Researcher: The target is a DUF3194 domain-containing protein from Thermofilaceae: MSRPYFDGVVDLVLQYILKRVEEELPHDPSLQVAVSISMGEDWPYEFSIEVQLDSRVYDRERLEKTVNKIIEEAVKIAEKALREKGLAPLP

The starting nanobody, numbered sequentially rather than by an antibody scheme, is: QVQLVESGGGLVQPGGSLRLSCAASGFTISSVDMAWFRQAPGKEREGVSWLSSASGSPTYVDSVKDRFTISRHNANNTVYLQMNMLKPEDTAIYYCAAIEYRQTTQKATRKAYWGQGTQVTVSS

Co-folded model of the target and the binder:
């Protein structure tokens, strides 16, 4: 009951991912983006972030490199947000 | 199967020392972050120390800094918490945790594994 609700962190991470995908892969109306985020409500706040991209413009190697980079960034964003709320273990 | 078993707790006088052990099986401790947490009666569980697998750098909550030392001994797959200059406020159940990050090309996960805890009591 007294634990904070995490929809704010999930939304923050989602918006970050979507922004970074557009920055890295601009101007592609064929781009399909699927993002799945789950986050535990108890410390140490387990989470899972999954991103899938499909494009008729960018090849698979470019898509995979982009996803790999953005997921690494998103993990750091998630940990920072949880730490700021006092919800993560020590850095 | 992943398992963490803490030991080394006990009763000690203020100013004394204890060394806690966390024996791991089912994974290699050098490949994950390792941490110690504690929970005092009537309080929420709090982080005590964290050992990053990437940097090897330890961190500590301020209240134990310079008194506690976390270390990793890969040969016996065990993490230690050396606790010196113990105070009554250090009284708690101490838990070992392993935090595993995995990343594939499309997915990252952060998973935690916990031991069952070992009691430390600091009292006259």
């Amino acid at each position: 009951m007294s634990r904070p609700y995490f929809d704010g962190v999930v939304d923050l991470v989602l918006q970050y991912i979507l922004k970074r995908v557009e920055e890295e892969l601009p101007h592609d109306p064929s781009l399909q983006v699927a993002v799945s985020i789950s986050m535990g409500e108890d410390w140490p706040y387990e989470f899972s972030i999954e991103v899938q991209l499909d494009s008729r413009v960018y090849d698979r190697e470019r898509l995979e490199k982009t996803v790999n980079k953005i997921i690494e960034e998103a993990v750091k964003i998630a940990e920072k947000a949880l730490r700021e709320k006092g919800l993560a273990p020590l850095p | 199967q992943v398992q963490l078993v803490e030991s080394g707790g006990g009763l000690v006088q203020p100013g004394g020392s204890l060394r806690l052990s966390c024996a791991a099986s089912g994974f290699t401790i050098s490949s994950v972050d390792m941490a110690w947490f504690r929970q005092a009666p009537g309080k929420e569980r709090e982080g005590v120390s964290w050992l990053s697998s990437a940097s090897g750098s330890p961190t500590y909550v301020d209240s134990v800094k310079d008194r506690f030392t976390i270390s990793r001994h890969n040969a016996n797959n065990t993490v230690y918490l050396q606790m010196n200059m113990l105070k009554p406020e250090d009284t708690a159940i101490y838990y070992c945790a392993a935090i595993e990050y995995r990343q594939t090309t499309q997915k990252a996960t952060r998973k935690a594994y916990w031991g069952q805890g070992t009691q430390v009591t600091v009292s006259s």

Modeller: The structures and effects on binding are all computed predictions, presumably sensible estimates but not measurements.

Researcher: What does T to M at position 105 do? This CDR3 threonine only grazes the target's helical E64, V67 and N68.

Modeller: Predicted binding is about the same, so the starting sequence remains the working design. Methionine rests against target E64 and N68, and binder I99 gains contact with target W43, apparently to little benefit.

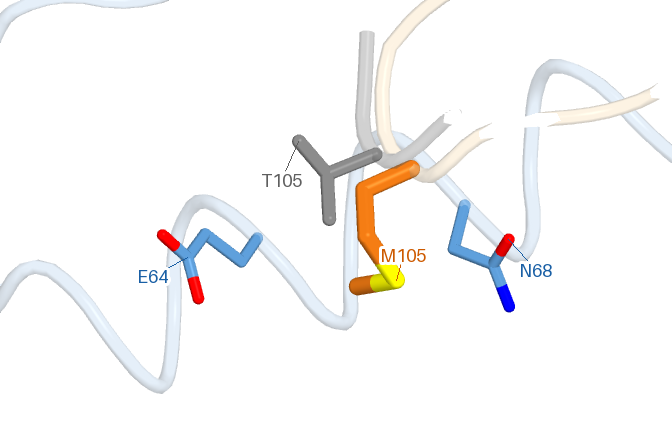
T to M at position 105 beside target E64 and N68, with the old side chain gray, the new one orange and target residues blue. Dashes in these pictures mark polar contacts in a single prediction; a bond that most other predictions lack is treated as absent in the text.

Researcher: And S to D at position 52, in CDR2, where serine has no lasting target contact?

Modeller: That mutant is a better predicted binder and becomes the working design. Aspartate has no lasting contact either, so the contacts don't explain the gain.

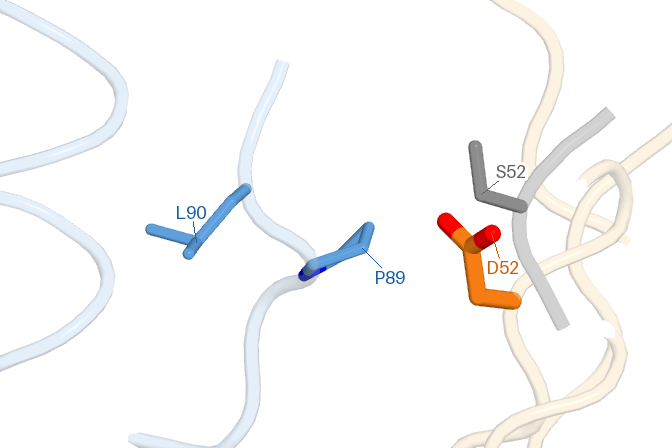
S to D at position 52, with target P89 and L90.

Researcher: Take A to L at position 35 with R to V at position 110. In CDR1, A35 touches target W43. In CDR3, R110 hydrogen-bonds to the backbone of target P44 and Y45, lies against F47 while pairing backbones with it, and forms a salt bridge with E79.

Modeller: The result is a far poorer predicted binder. The pose shifts, L35 meets target R83, and V110 keeps only the backbone bond to F47. Binder F37 also leaves target W43. Either added bulk at 35 or the loss of arginine's reach could be responsible.

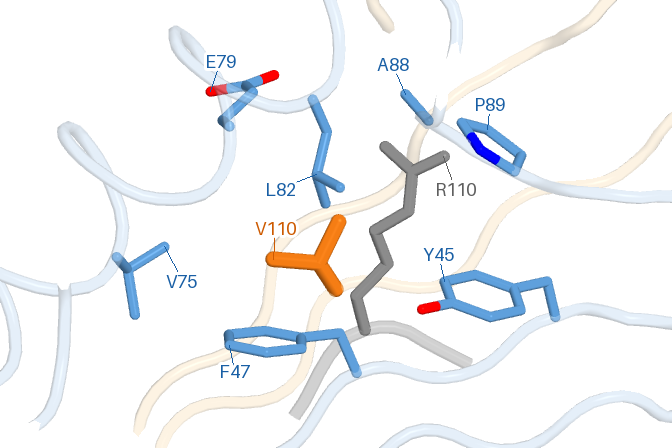
R to V at position 110, with target residues including Y45, F47 and E79.

Researcher: What about D to L at position 33 with A to E at position 108? D33 in CDR1 has no persistent contact, while A108 in CDR3 pairs backbones with target I49.

Modeller: This is a much poorer predicted binder. L33 reaches target P91, and E108 keeps the pairing and touches target V75, but binder Q103 loses target N68 and I71. A charge beside valine may be unfavorable, though neither edit is isolated.

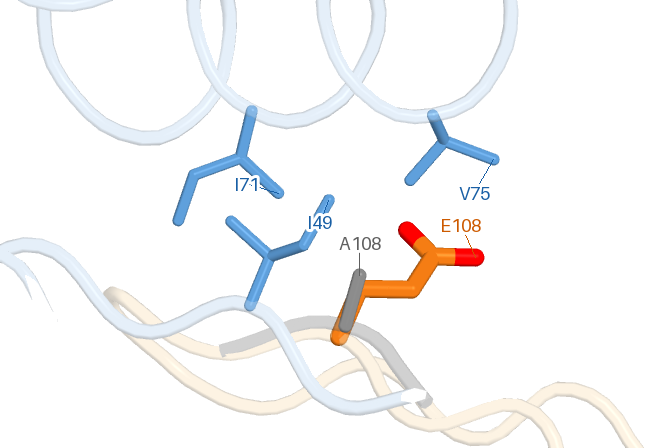
A to E at position 108, with target I49, I71 and V75.

Researcher: Suppose CDR3 takes Q to K at position 103 and K to N at position 107. Q103 hydrogen-bonds to target N68's side chain and backbone and touches I71. K107 lies against target E50.

Modeller: Together they give a poorer predicted binder. N107 still touches E50. K103 bonds to N68 and meets target E72, but lacks the backbone bond and the I71 contact. Glutamine's amide, which both donates and accepts hydrogen bonds, may suit this helix better, although either edit could contribute.

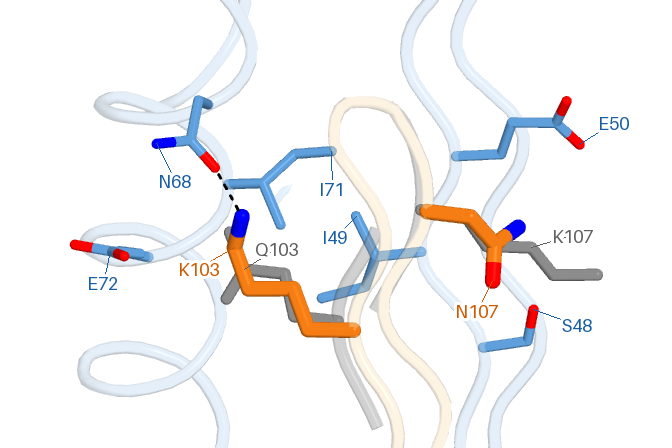
Q to K at position 103 and K to N at position 107, with target E50, N68, I71 and E72.

Researcher: How does D to H at position 33 fare alone, given that the aspartate has no stable target partner?

Modeller: It makes a poorer predicted binder. H33 touches target P91, as binder W50 and I99 now do. Those added contacts don't account for the decline.

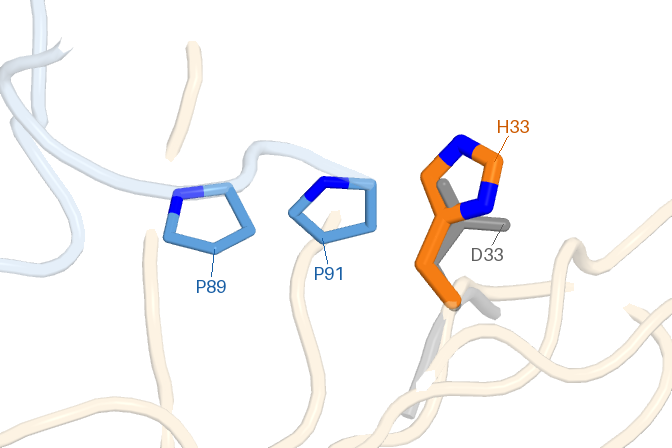
D to H at position 33, with target P89 and P91.

Researcher: And T to P at position 109, where the CDR3 threonine sits against target S48?

Modeller: The mutant is a far poorer predicted binder, with no reliable placement on the target. Binder residues 108 and 110 pair with a target strand, and proline's ring probably distorts the extended backbone between them.

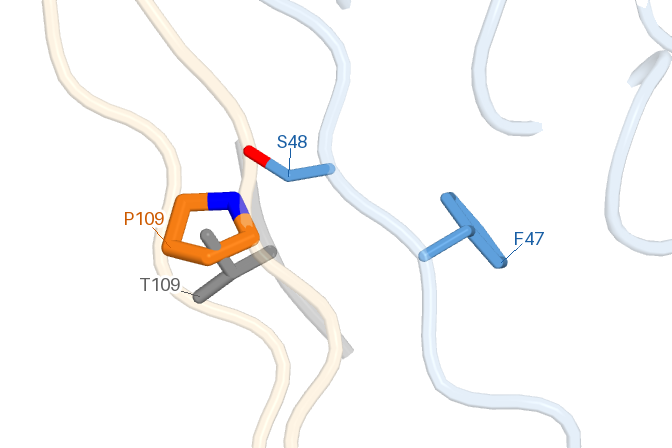
T to P at position 109, with target F47 and S48.

Researcher: What happens with I to V at position 99 and K to R at position 111, both in CDR3? I99 rests on target P44, and K111 just brushes target E46.

Modeller: A poorer predicted binder results. V99 touches target W43 and P44, while R111 still only skims E46. The shorter valine may fill the space less well, but the pair leaves the cause open.

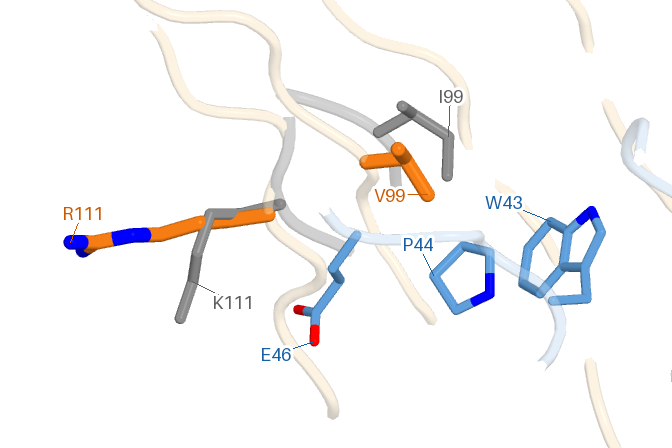
I to V at position 99 and K to R at position 111, with target W43, P44 and E46.

Researcher: Now combine R to I at position 110 with K to R at position 111. R110 engages target P44, Y45, F47 and E79, and K111 hardly reaches E46.

Modeller: As a predicted binder it is roughly level, so the working design stays. In a shifted pose, I110 keeps the backbone bond to target F47 and nestles among F47, V75, A78, L82 and L87. R111 touches target P44 and forms a salt bridge with E46. These gains may offset the lost polar bonds at 110 and binder F37's departure from target W43.

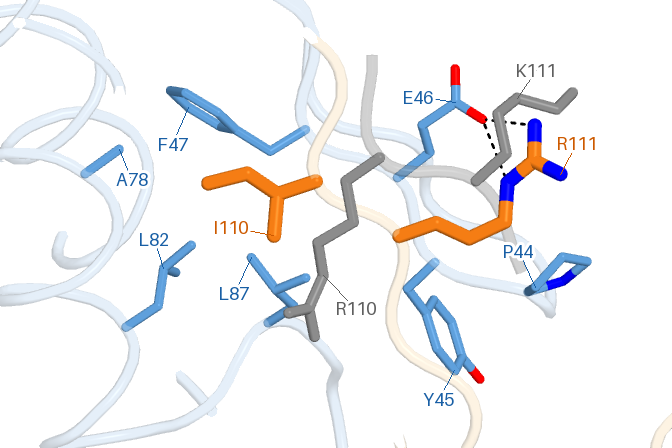
R to I at position 110 and K to R at position 111, with target E46, F47, A78, L82 and L87.

Researcher: What about R to H at position 110 alone, starting from those same arginine contacts?

Modeller: That yields a much poorer predicted binder. Histidine touches target Y45 and F47 and keeps the backbone pairing, but loses the bonds to P44, Y45 and E79. Binder Y101 also lets go of E79. Histidine seems to offer neither arginine's polar reach nor isoleucine's hydrophobic fit.

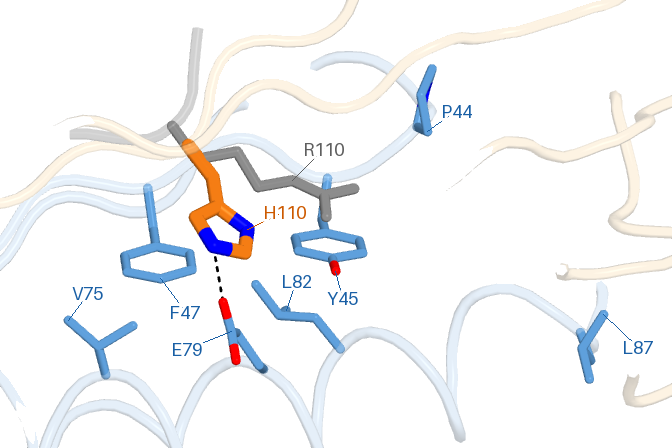
R to H at position 110, with target P44, Y45, F47 and E79.

Researcher: Consider T to G at position 104 with K to R at position 111. These CDR3 residues only graze target N68 and E46, respectively.

Modeller: This mutant is a better predicted binder, and both edits join D52 in the working design. Contact stays faint, with G104 near target N68 and R111 near E46 and F47. Glycine may help the loop turn, but neither edit can be credited alone.

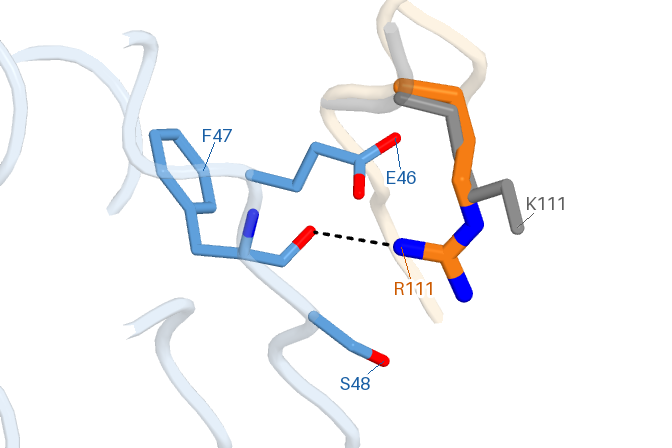
K to R at position 111, with target E46, F47 and S48.

Researcher: What does Q to I at position 106 do? This CDR3 glutamine pairs backbones with target V51.

Modeller: It produces a far poorer predicted binder. Isoleucine keeps the pairing and adds contact with target E50, Q52 and V67, yet the binder's framework R45 loses target D42 and W43. The branched side chain may alter how the whole nanobody sits.

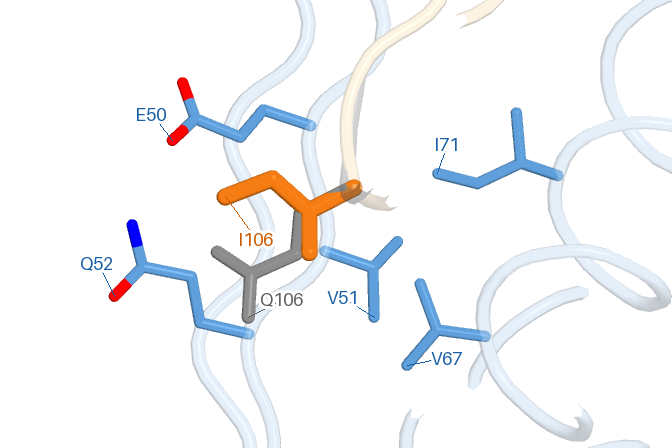
Q to I at position 106, with target E50, V51, Q52 and V67.

Researcher: And I to T at position 99, where isoleucine leans on target P44?

Modeller: Threonine makes it a much poorer predicted binder. It touches target W43 and P44, while binder R45 loses D42 and W43. Taken with the valine mutant, this suggests that the site favors isoleucine's larger hydrophobic surface.

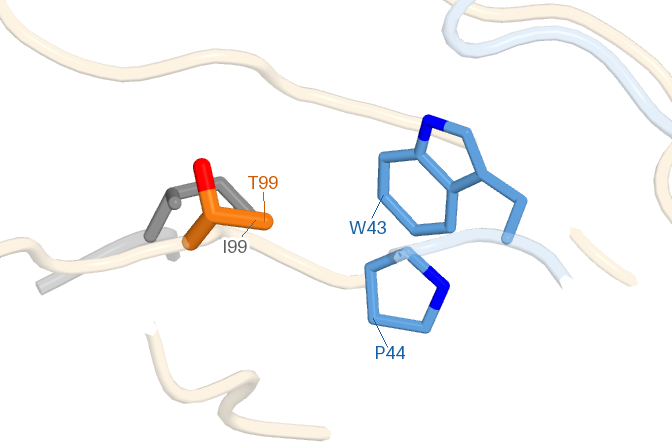
I to T at position 99, with target W43 and P44.

Researcher: How about W to L at position 50? The CDR2 tryptophan lies against target W43 and P89.

Modeller: This one is a far poorer predicted binder. Leucine merely brushes target L90 and P91, and binder R45 again parts from D42 and W43. A broad aromatic ring probably spans these target loops in a way leucine cannot.

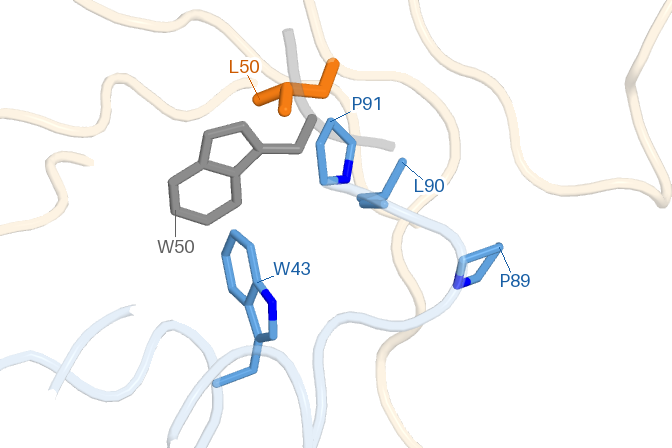
W to L at position 50, with target W43, P89, L90 and P91.

Researcher: Take Q to L at position 103 with A to N at position 112, in CDR3. Q103 bonds to target N68's backbone and touches I71. A112 sits against target P44 and E46, its backbone bonding to E46.

Modeller: The pair gives a much poorer predicted binder. L103 touches target E72 instead. N112 retains E46 and bonds to P44's backbone, but binder A35 and R45 lose contacts with the target loop carrying W43. Losing the amide at 103 or crowding at 112 could each explain it.

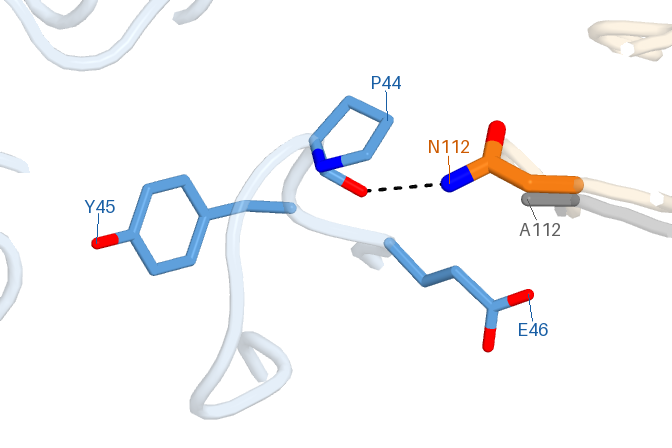
A to N at position 112, with target P44, Y45 and E46.

Researcher: What about Y to W at position 101 with T to D at position 105, in CDR3? Y101 touches target V75 and E79 and hydrogen-bonds to E79. T105 skims target E64, V67 and N68.

Modeller: Predicted binding is essentially unchanged, so neither edit is kept. W101 still bonds to E79 and covers target F47, I49, V75 and A78. D105 bonds to target N68 but approaches the like-charged E64. Elsewhere, binder D33 gains a salt bridge with target R83, while binder W50, T109 and A112 lose contacts. The gains and costs may cancel.

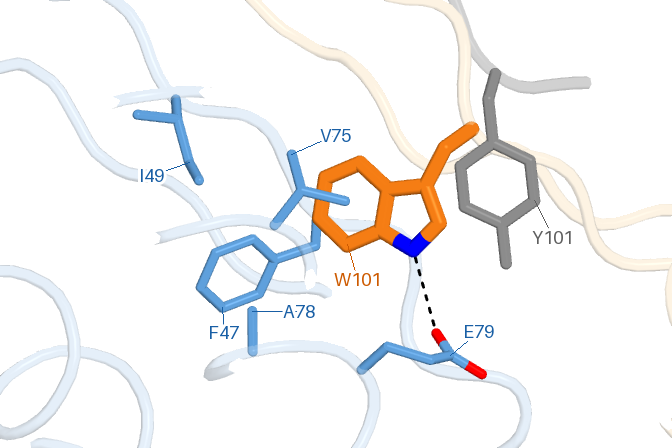
Y to W at position 101, with target F47, I49, V75, A78 and E79.

Researcher: Which design is best overall?

Modeller: The one carrying S to D at position 52, T to G at position 104 and K to R at position 111: QVQLVESGGGLVQPGGSLRLSCAASGFTISSVDMAWFRQAPGKEREGVSWLDSASGSPTYVDSVKDRFTISRHNANNTVYLQMNMLKPEDTAIYYCAAIEYRQGTQKATRRAYWGQGTQVTVSS

It is a far better predicted binder than the start, with moderate confidence in its modelled interface.

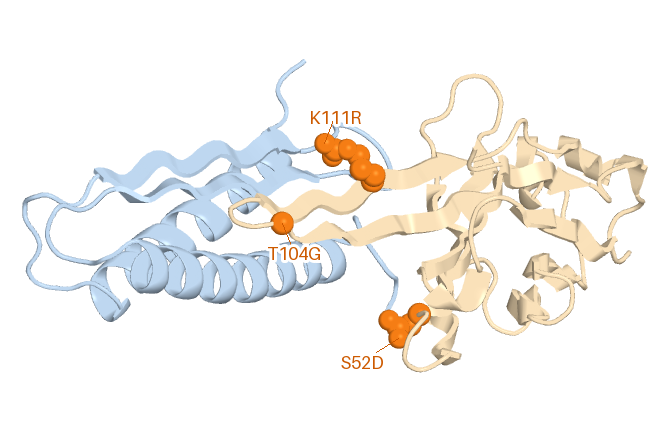
The whole final complex, with the target pale blue, the binder pale orange and side chains that differ from the start as orange spheres.

Researcher: What does this target want from a binder?

Modeller: The predictions favor an extended CDR3 whose backbone at 106, 108 and 110 pairs with target V51, I49 and F47. Arginine suits 110, reaching the target backbone at P44 and Y45, although isoleucine is tolerated alongside R111. Against the target helix, they favor glutamine at 103 and a hydrogen-bonding aromatic at 101.

Around target W43 and P44, the preferred binder surface is hydrophobic, with F37, W50, I99 and W114 beside small alanines at 35 and 112, while binder R45 forms a salt bridge with target D42. Binder D52 and the pairing of G104 with R111 are favored despite little direct contact.

The predictions disfavor proline at 109, isoleucine at 106, histidine at 33 or 110, and smaller side chains at 50 or 99. Extra local contact is no assurance of better predicted binding, especially when the hold on the target's W43 loop loosens.